Substitutions in a minibinder against a mycobacterial DUF1942 protein

The target, a DUF1942 domain-containing protein from Mycobacteriaceae, had this sequence: MKIAIKTATAAVAAAGFAALGIACPTASASGGYPHIQKFGTPEDLVDGAGSIVQTWTVRDLRPSTDAIGWPVHGQLWQADATVKATRGTVTPIVSDMNARAANGQTYQDLALVASPRTVRAATIAQGNQSAGKLYFDVVGPPPDGVVYNAGGRDLLMWVR

The starting binder, 63 residues long, had this one: QLTFEELKDMLEAAEAQFKAMARKLKDYKRDGNGEPAIKNLEKKMRRYKAFMEYLRKKIKKLQ

The predicted pose of the binder on its target:
């Protein structure tokens, strides 16, 4: 029986999760991801069955005038990011960060071609943090959010 | 114009990223993640490997 299920179920689920998770439009079947917050709000990414927690904060998604030493194809955009090793030793996978436009188009961060101003992706001891910029080559509509996507799943999102 | 120290810092970070991706790849295969997720991560790892080789060459030229 697949009657109107997707619409009715999605509407109920969205309403329920909006009440539980701040600005969470839908709950993932894979354990409550994505976590969706306004820019500037810390968000936890839990790994290692809870033994590893990294806390990302992303803010100030905007066009960039920085000189990054590499050509871009579209318009350069930036955001400010911090990542904290809240539990355990953390090596954040920075290339899992993407900018996202309202039409769903994503722009992977320029971790490979970025300047030394980028958030350092080296291993972080517990209690410490790393801060820097994320850069994006925006070849389509302007992004209005940042998403951490791993394993084909949106895990963390920051929106206006 | 990246300095020698900036290149070394970038190489160290790229090496840490590659190792972290290798651990995630092992987890994805163990946990039964789908082939698209595995192939996407393998592609990132190949790009990081090539980038580390590029950085090593640039560092050697400054030595």
């Amino acid at each position: 029986m697949k009657i109107a299920i997707k619409t009715a179920t999605a509407a109920v689920a969205a309403a329920g999760f909006a009440a539980l998770g701040i600005a969470c439009p839908t709950a993932s079947a894979s354990g409550g991801y994505p976590h969706i917050q306004k820019f500037g709000t810390p968000e936890d990414l839990v790994d290692g069955a809870g033994s590893i927690v990294q806390t990302w904060t992303v803010r100030d998604l905007r066009p960039s005038t920085d000189a990054i030493g590499w050509p871009v194809h579209g318009q350069l955009w930036q955001a400010d990011a911090t990542v904290k090793a809240t539990r355990g030793t953390v090596t954040p996978i920075v290339s899992d960060m993407n900018a996202r436009a309202a039409n769903g188009q994503t722009y992977q961060d320029l971790a490979l071609v970025a300047s030394p101003r980028t958030v350092r992706a080296a291993t972080i001891a517990q209690g410490n943090q790393s801060a820097g910029k994320l850069y994006f080559d925006v070849v389509g509509p302007p992004p209005d959010g940042v998403v951490y996507n791993a394993g084909g799943r949106d895990l963390l999102m920051w929106v206006r | 114009q990246l300095t020698f120290e900036e290149l070394k810092d970038m190489l160290e970070a790229a090496e840490a990223q590659f190792k972290a991706m290798a651990r995630k790849l092992k987890d994805y295969k163990r946990d039964g993640n789908g082939e698209p997720a595995i192939k996407n991560l393998e592609k990132k790892m190949r790009r990081y490997k090539a980038f580390m080789e590029y950085l090593r060459k640039k560092i050697k030229k400054l030595q």

The site consisted largely of loops, around target residues Thr91 to Asp96, Ala111 to Thr123, and Tyr148 to Gly151. The binder's first helix ran from target Pro116 past Ile93 to Gly151, while its second faced Ser95, Asp96 and Leu112. All structures and effects on binding described here came from computation, not experiment.

1. K24R, in the first helix, was predicted to bind better. Lys24 had touched target Ile93 and formed a salt bridge with target Asp47. Arg24 stayed against Ile93 but paired with Asp96 and hydrogen bonded to Tyr148, probably because its broad guanidinium group could serve both. This mutant became the current lead.

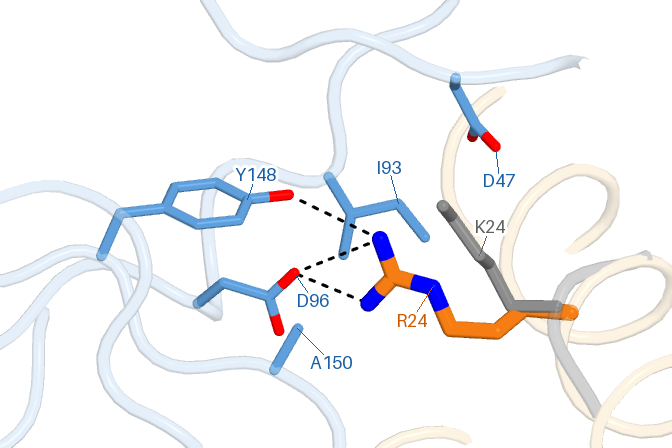
K24R with target Asp47, Ile93, Asp96 and Tyr148, showing the old side chain in gray, the new in orange and target residues in blue. Here and below, any dashes link polar atoms that lie close in one sampled model; a bond that most other predictions lack is treated as absent in the text.

2. Q17F/K44A was expected to hurt badly, and the binder could not be placed reliably. Gln17 had hydrogen bonded to the target backbone at Pro92, Val94 and Ala121, while Lys44, in the second helix, had engaged the Ser95 backbone and Asp96. Neither new side chain could make such bonds, so either loss might have been responsible.

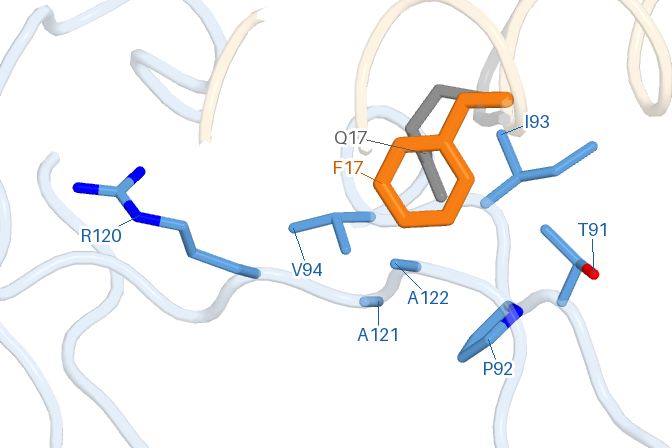
Q17F, laid onto the earlier pose, with target Pro92, Val94 and Ala121.

3. A20L/Y48I/F51Y was predicted to be severely damaging, leaving the binding position uncertain. Ala20 had nestled against target Thr91 and Ile93, where leucine may have been too bulky. On the second helix, Tyr48 had covered target Ser95 and Leu112, and Phe51 had also met Leu112. The three effects could not be separated.

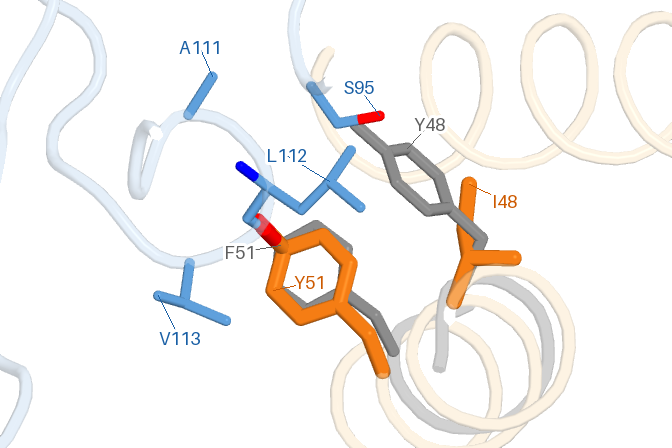
F51Y and Y48I with target Ser95, Ala111 and Leu112.

4. A13E was predicted to bind worse. Ala13, in the first helix, had rested against target Arg120 and Ala122. Glu13 gained a salt bridge with Arg120 and a hydrogen bond to the Ala121 backbone, but the binder shifted, pulling its Leu2 off target Ala114 and Pro116 and its Ala16 off Ala122. Those losses apparently outweighed the gains.

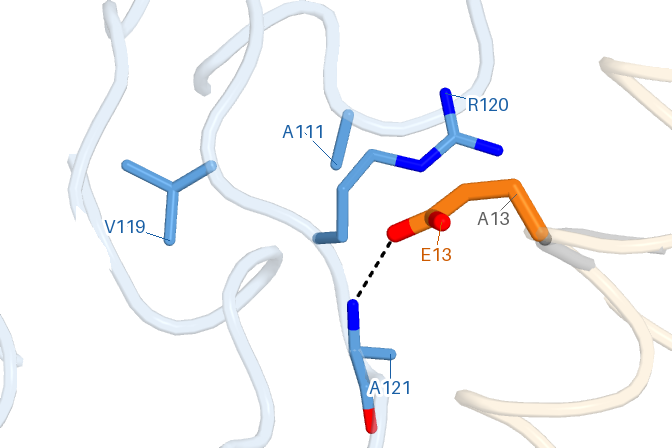
A13E with target Arg120 and Ala121, the old binder laid onto the new pose.

5. M21L/F51W was predicted to be tolerated, with little net change. Leu21 kept methionine's hydrophobic contact with target Ile93, and the larger Trp51 reached target Trp70 as well as Leu112. However, the binder moved and its Leu2 and Glu6 left target Pro116, perhaps cancelling any benefit. The current lead stood.

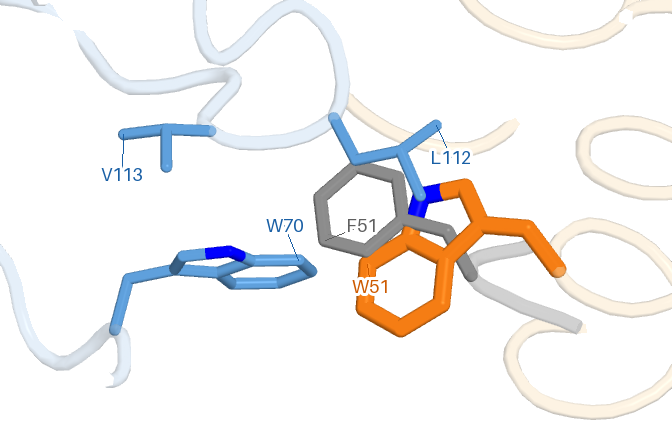
F51W with target Trp70 and Leu112.

6. R24G/K44E/R47S was expected to hurt greatly, and no dependable complex emerged. Binder Arg47 had only grazed the target, but Arg24 and Lys44 had both formed salt bridges with target Asp96. Removing one positive charge and reversing the other probably left that aspartate facing repulsion, and glycine may also have loosened the first helix.

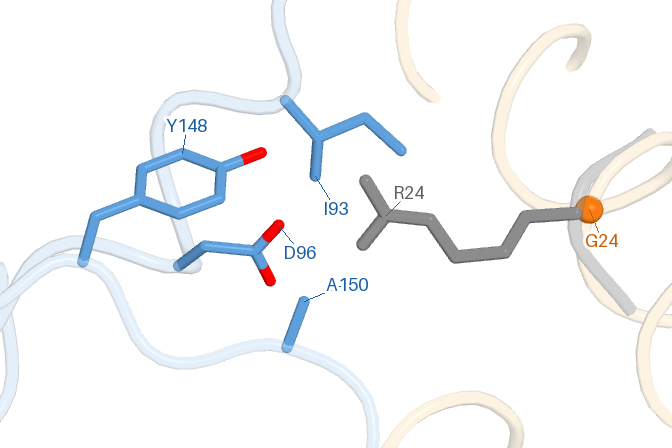
R24G, laid onto the earlier pose, with target Ile93, Asp96 and Tyr148.

7. M21V/K44Y/Y48Q was predicted to bind far worse, with no clear placement on the target. Valine shortened the side chain facing target Ile93, tyrosine removed a charge beside Asp96, and glutamine replaced the ring covering Ser95 and Leu112. Any of these might have undermined the interface.

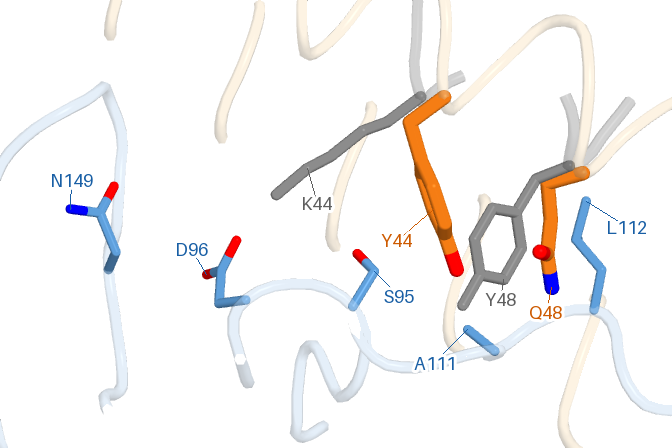
K44Y and Y48Q with target Ser95, Asp96 and Leu112.

8. L2M/A20P was predicted to be highly damaging, and its geometry could not be trusted. Leu2, in the binder's opening loop, had touched target Ala114 and Pro116, and methionine was a conservative replacement. Proline was the likelier culprit, since it lacks a backbone amide hydrogen and could distort the helix where Ala20 had met target Thr91 and Ile93.

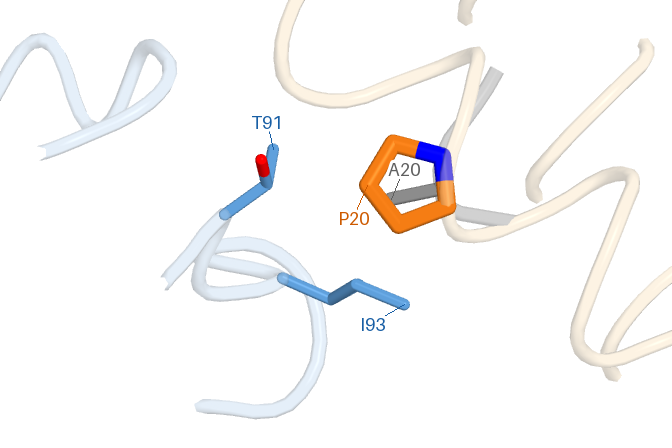
A20P, laid onto the earlier pose, with target Thr91 and Ile93.

9. A13W/Q17W was expected to hurt severely, and the binder found no convincing position. Ala13 had sat close to target Arg120 and Ala122, and Gln17, a helical turn away, had bonded to the target backbone. Two bulky indole rings probably crowded this stretch while sacrificing the amide's hydrogen bonds.

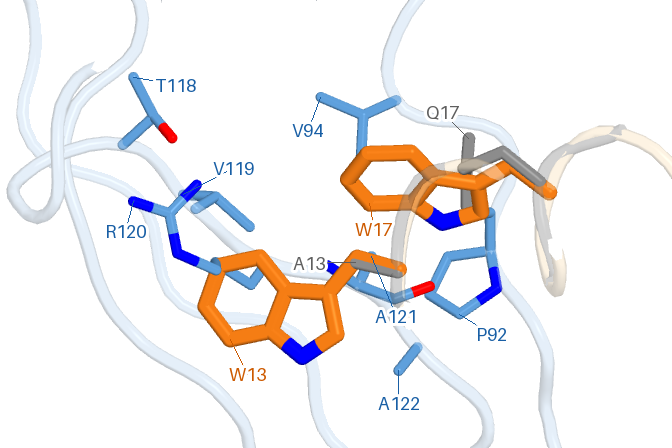
Q17W and A13W, laid onto the earlier pose, with target Pro92, Val94, Arg120 and Ala122.

10. L2M/M21Q/R24N was predicted to bind much worse, without a reliable model of the complex. Besides altering the opening loop, it put a polar amide where Met21 had met target Ile93. It also replaced Arg24 with a short, neutral residue unlikely to span target Asp96 and Tyr148. Both changes plausibly contributed.

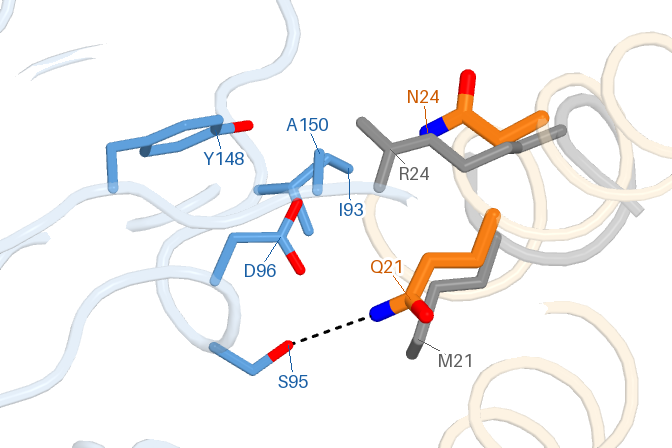
R24N and M21Q with target Ile93, Asp96 and Tyr148.

11. M10D/Q17N was predicted to be damaging. In the first helix, Asp10 traded methionine's contacts with target Ala114, Ser115 and Arg120 for a salt bridge with Arg120. Asn17, shorter than glutamine, still bonded to the Pro92 backbone but missed Val94 and Ala121, and the binder shifted. The new charge pair seemingly could not make up for the lost packing and reach.

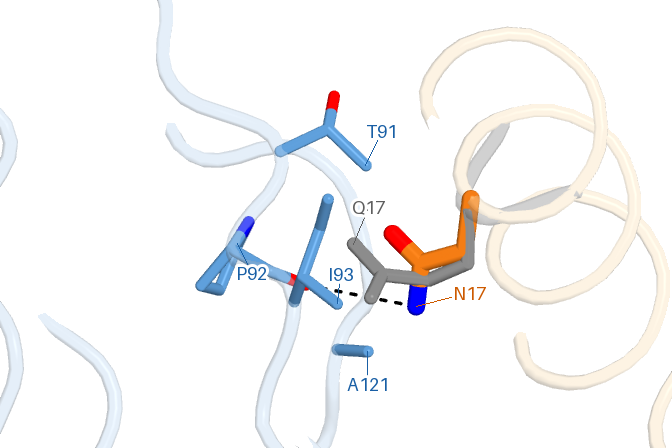
Q17N with target Pro92, Ile93 and Ala121, the old binder laid onto the new pose.

12. Q17I/R24D/Y28N was expected to hurt a great deal, leaving the docking unresolved. Isoleucine could not reproduce Gln17's hydrogen bonds, and Asp24 brought a negative charge toward target Asp96. Asparagine removed the Tyr28 ring, which had lain against target Gly151 and bonded to its backbone. No single substitution could be blamed.

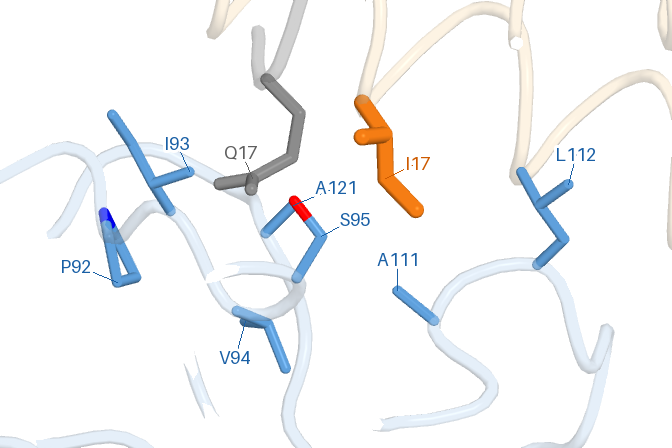
Q17I with target Pro92, Ile93, Val94 and Ala121.

13. F51M was predicted to bind worse. Met51 retained phenylalanine's contact with target Leu112 and even reached Trp70, so the contacts did not explain the decline. Touching more of the target did not by itself mean a better predicted interface.

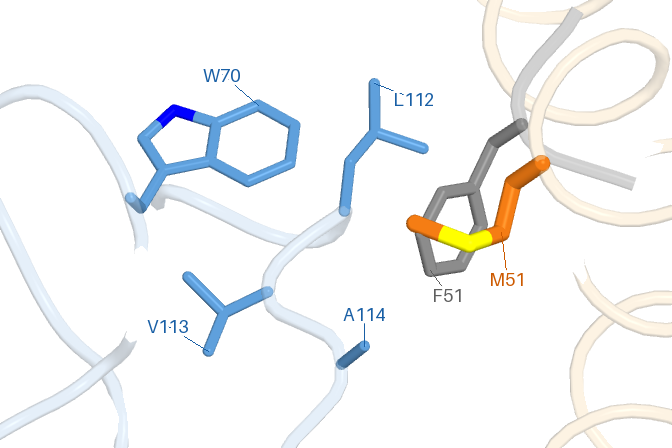
F51M with target Trp70 and Leu112.

14. D9H/R24E/R47D was expected to hurt. Binder positions 9 and 47 made only glancing contact before and after. Glu24 still leaned on target Ile93, but it lost arginine's bonds to Asp96 and Tyr148 and placed a like charge near Asp96. That reversal was the most likely cause.

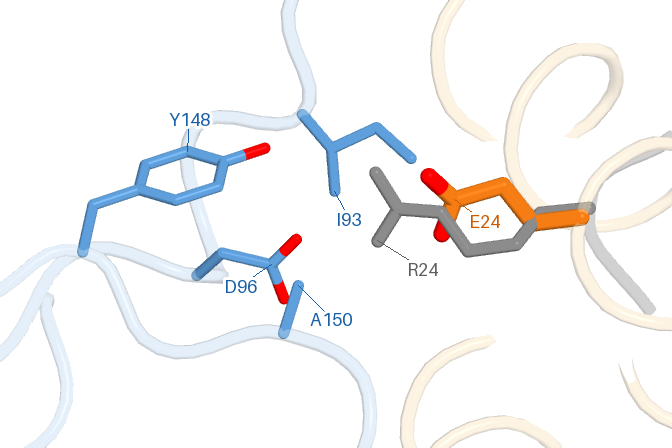
R24E with target Ile93, Asp96 and Tyr148.

15. Q1S/A37D was predicted to bind far worse. Binder residue 1 had no lasting target contact in either form. Asp37, in the second helix, touched target Gly151 as alanine had, but the binder shifted, its Leu2 leaving target Ala114 and Pro116 and its Met10 leaving Ser115. A charged group may have fitted poorly so close to the target backbone.

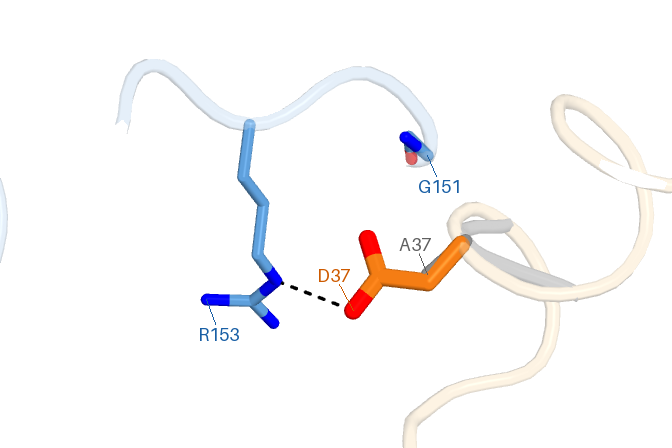
A37D with target Gly151 and Arg153, the old binder laid onto the new pose.

16. M10F/F51K was predicted to be advantageous. Phe10 kept methionine's contacts with target Ala114 and Ser115 and traded Arg120 for Pro116, which binder Leu2 and Glu6 released. Aromatic rings often sit well against proline. Lys51 lay along target Leu112 and added a hydrogen bond to its backbone, something phenylalanine could not offer. Either substitution might have supplied the gain, and both joined Arg24 in the current lead.

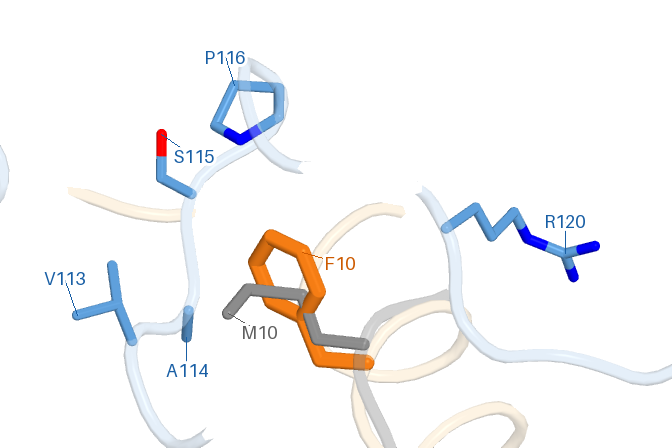
M10F with target Ala114, Ser115, Pro116 and Arg120.

17. Q1G/M21I/L25W was predicted to be tolerated, leaving binding about unchanged. Binder positions 1 and 25 had no steady hold on the target before or after. Ile21 preserved the contact with target Ile93, suggesting, as Leu21 had, that a similarly sized hydrophobic residue would serve. These substitutions were not carried forward.

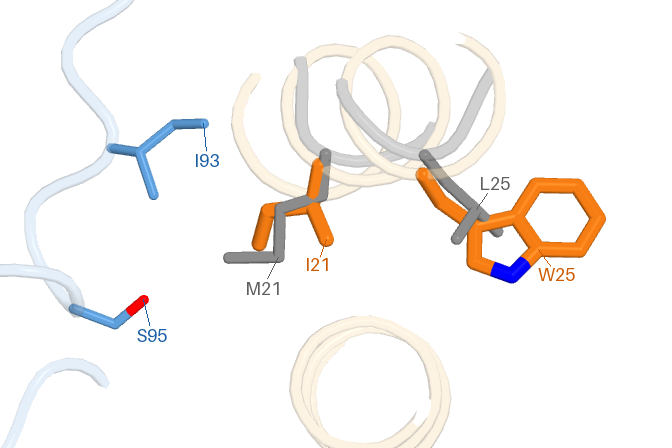
M21I and L25W with target Ile93 and Ser95.

18. A13E/N40K/R47G was expected to help, and it became the current lead. Glu13 kept alanine's contact with target Ala122, formed a salt bridge with Arg120 and hydrogen bonded to the Ala121 backbone. In the second helix, position 40 remained clear of the target, while Gly47 gave up most of arginine's contact with Leu112. A13E had been unfavorable by itself, but this time the binder held its position. Phe10 and Lys51 may have steadied it, although contributions from N40K and R47G could not be excluded.

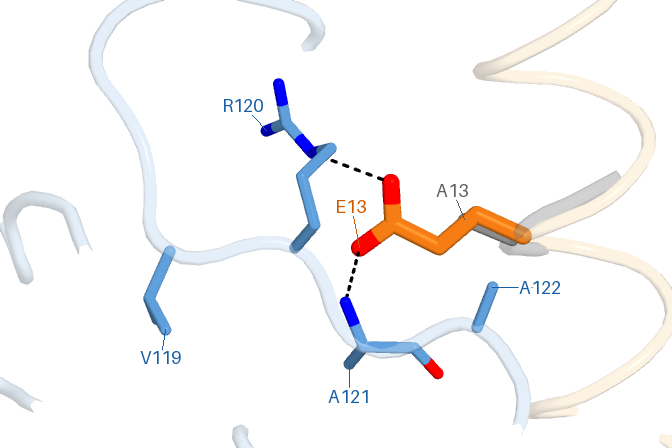
A13E with target Arg120, Ala121 and Ala122.

The best design overall carried M10F/A13E/K24R/N40K/R47G/F51K. It was predicted to bind far better than the starting binder, with a confidently modelled interface, and had this sequence: QLTFEELKDFLEEAEAQFKAMARRLKDYKRDGNGEPAIKKLEKKMRGYKAKMEYLRKKIKKLQ

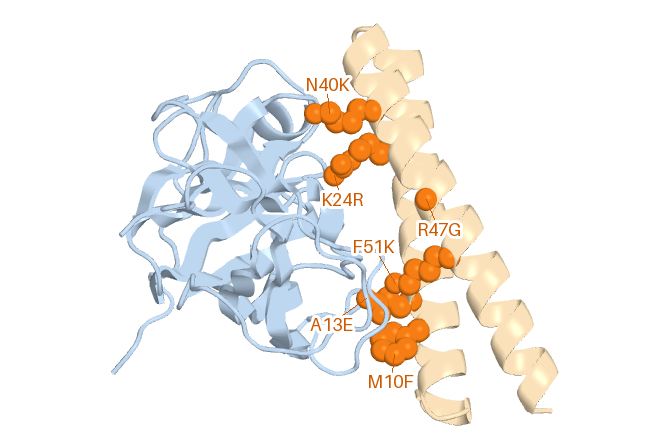
The final complex, with the target in pale blue, the binder in pale orange and side chains that differ from the start as orange spheres.

For this target, the predictions favored a binder that combined hydrophobic cover with hydrogen bonds to exposed backbone. Along the first helix, that meant an aromatic residue at 10 against target Pro116, glutamine at 17 reaching the Pro92 and Ala121 backbone, small Ala20 and a medium hydrophobic residue at 21 against Ile93. Glutamate at 13 suited target Arg120, but only in the later background. Arg24 and Lys44 supplied positive charge around target Asp96, with Arg24, which also reached Tyr148, the one gain traced to a single substitution. Binder Tyr28 and Ala37 met target Gly151, while Tyr48 and Lys51 covered Leu112 and bonded to the Ala111 backbone in the final model.

The predictions disfavored acidic residues near target Asp96 or Gly151, bulk at binder positions 13 and 20, proline within the first helix, methionine at 51 and replacement of Gln17, though most of these lessons came from combined substitutions. A new salt bridge was not expected to help when it came with a shift that cost packing elsewhere.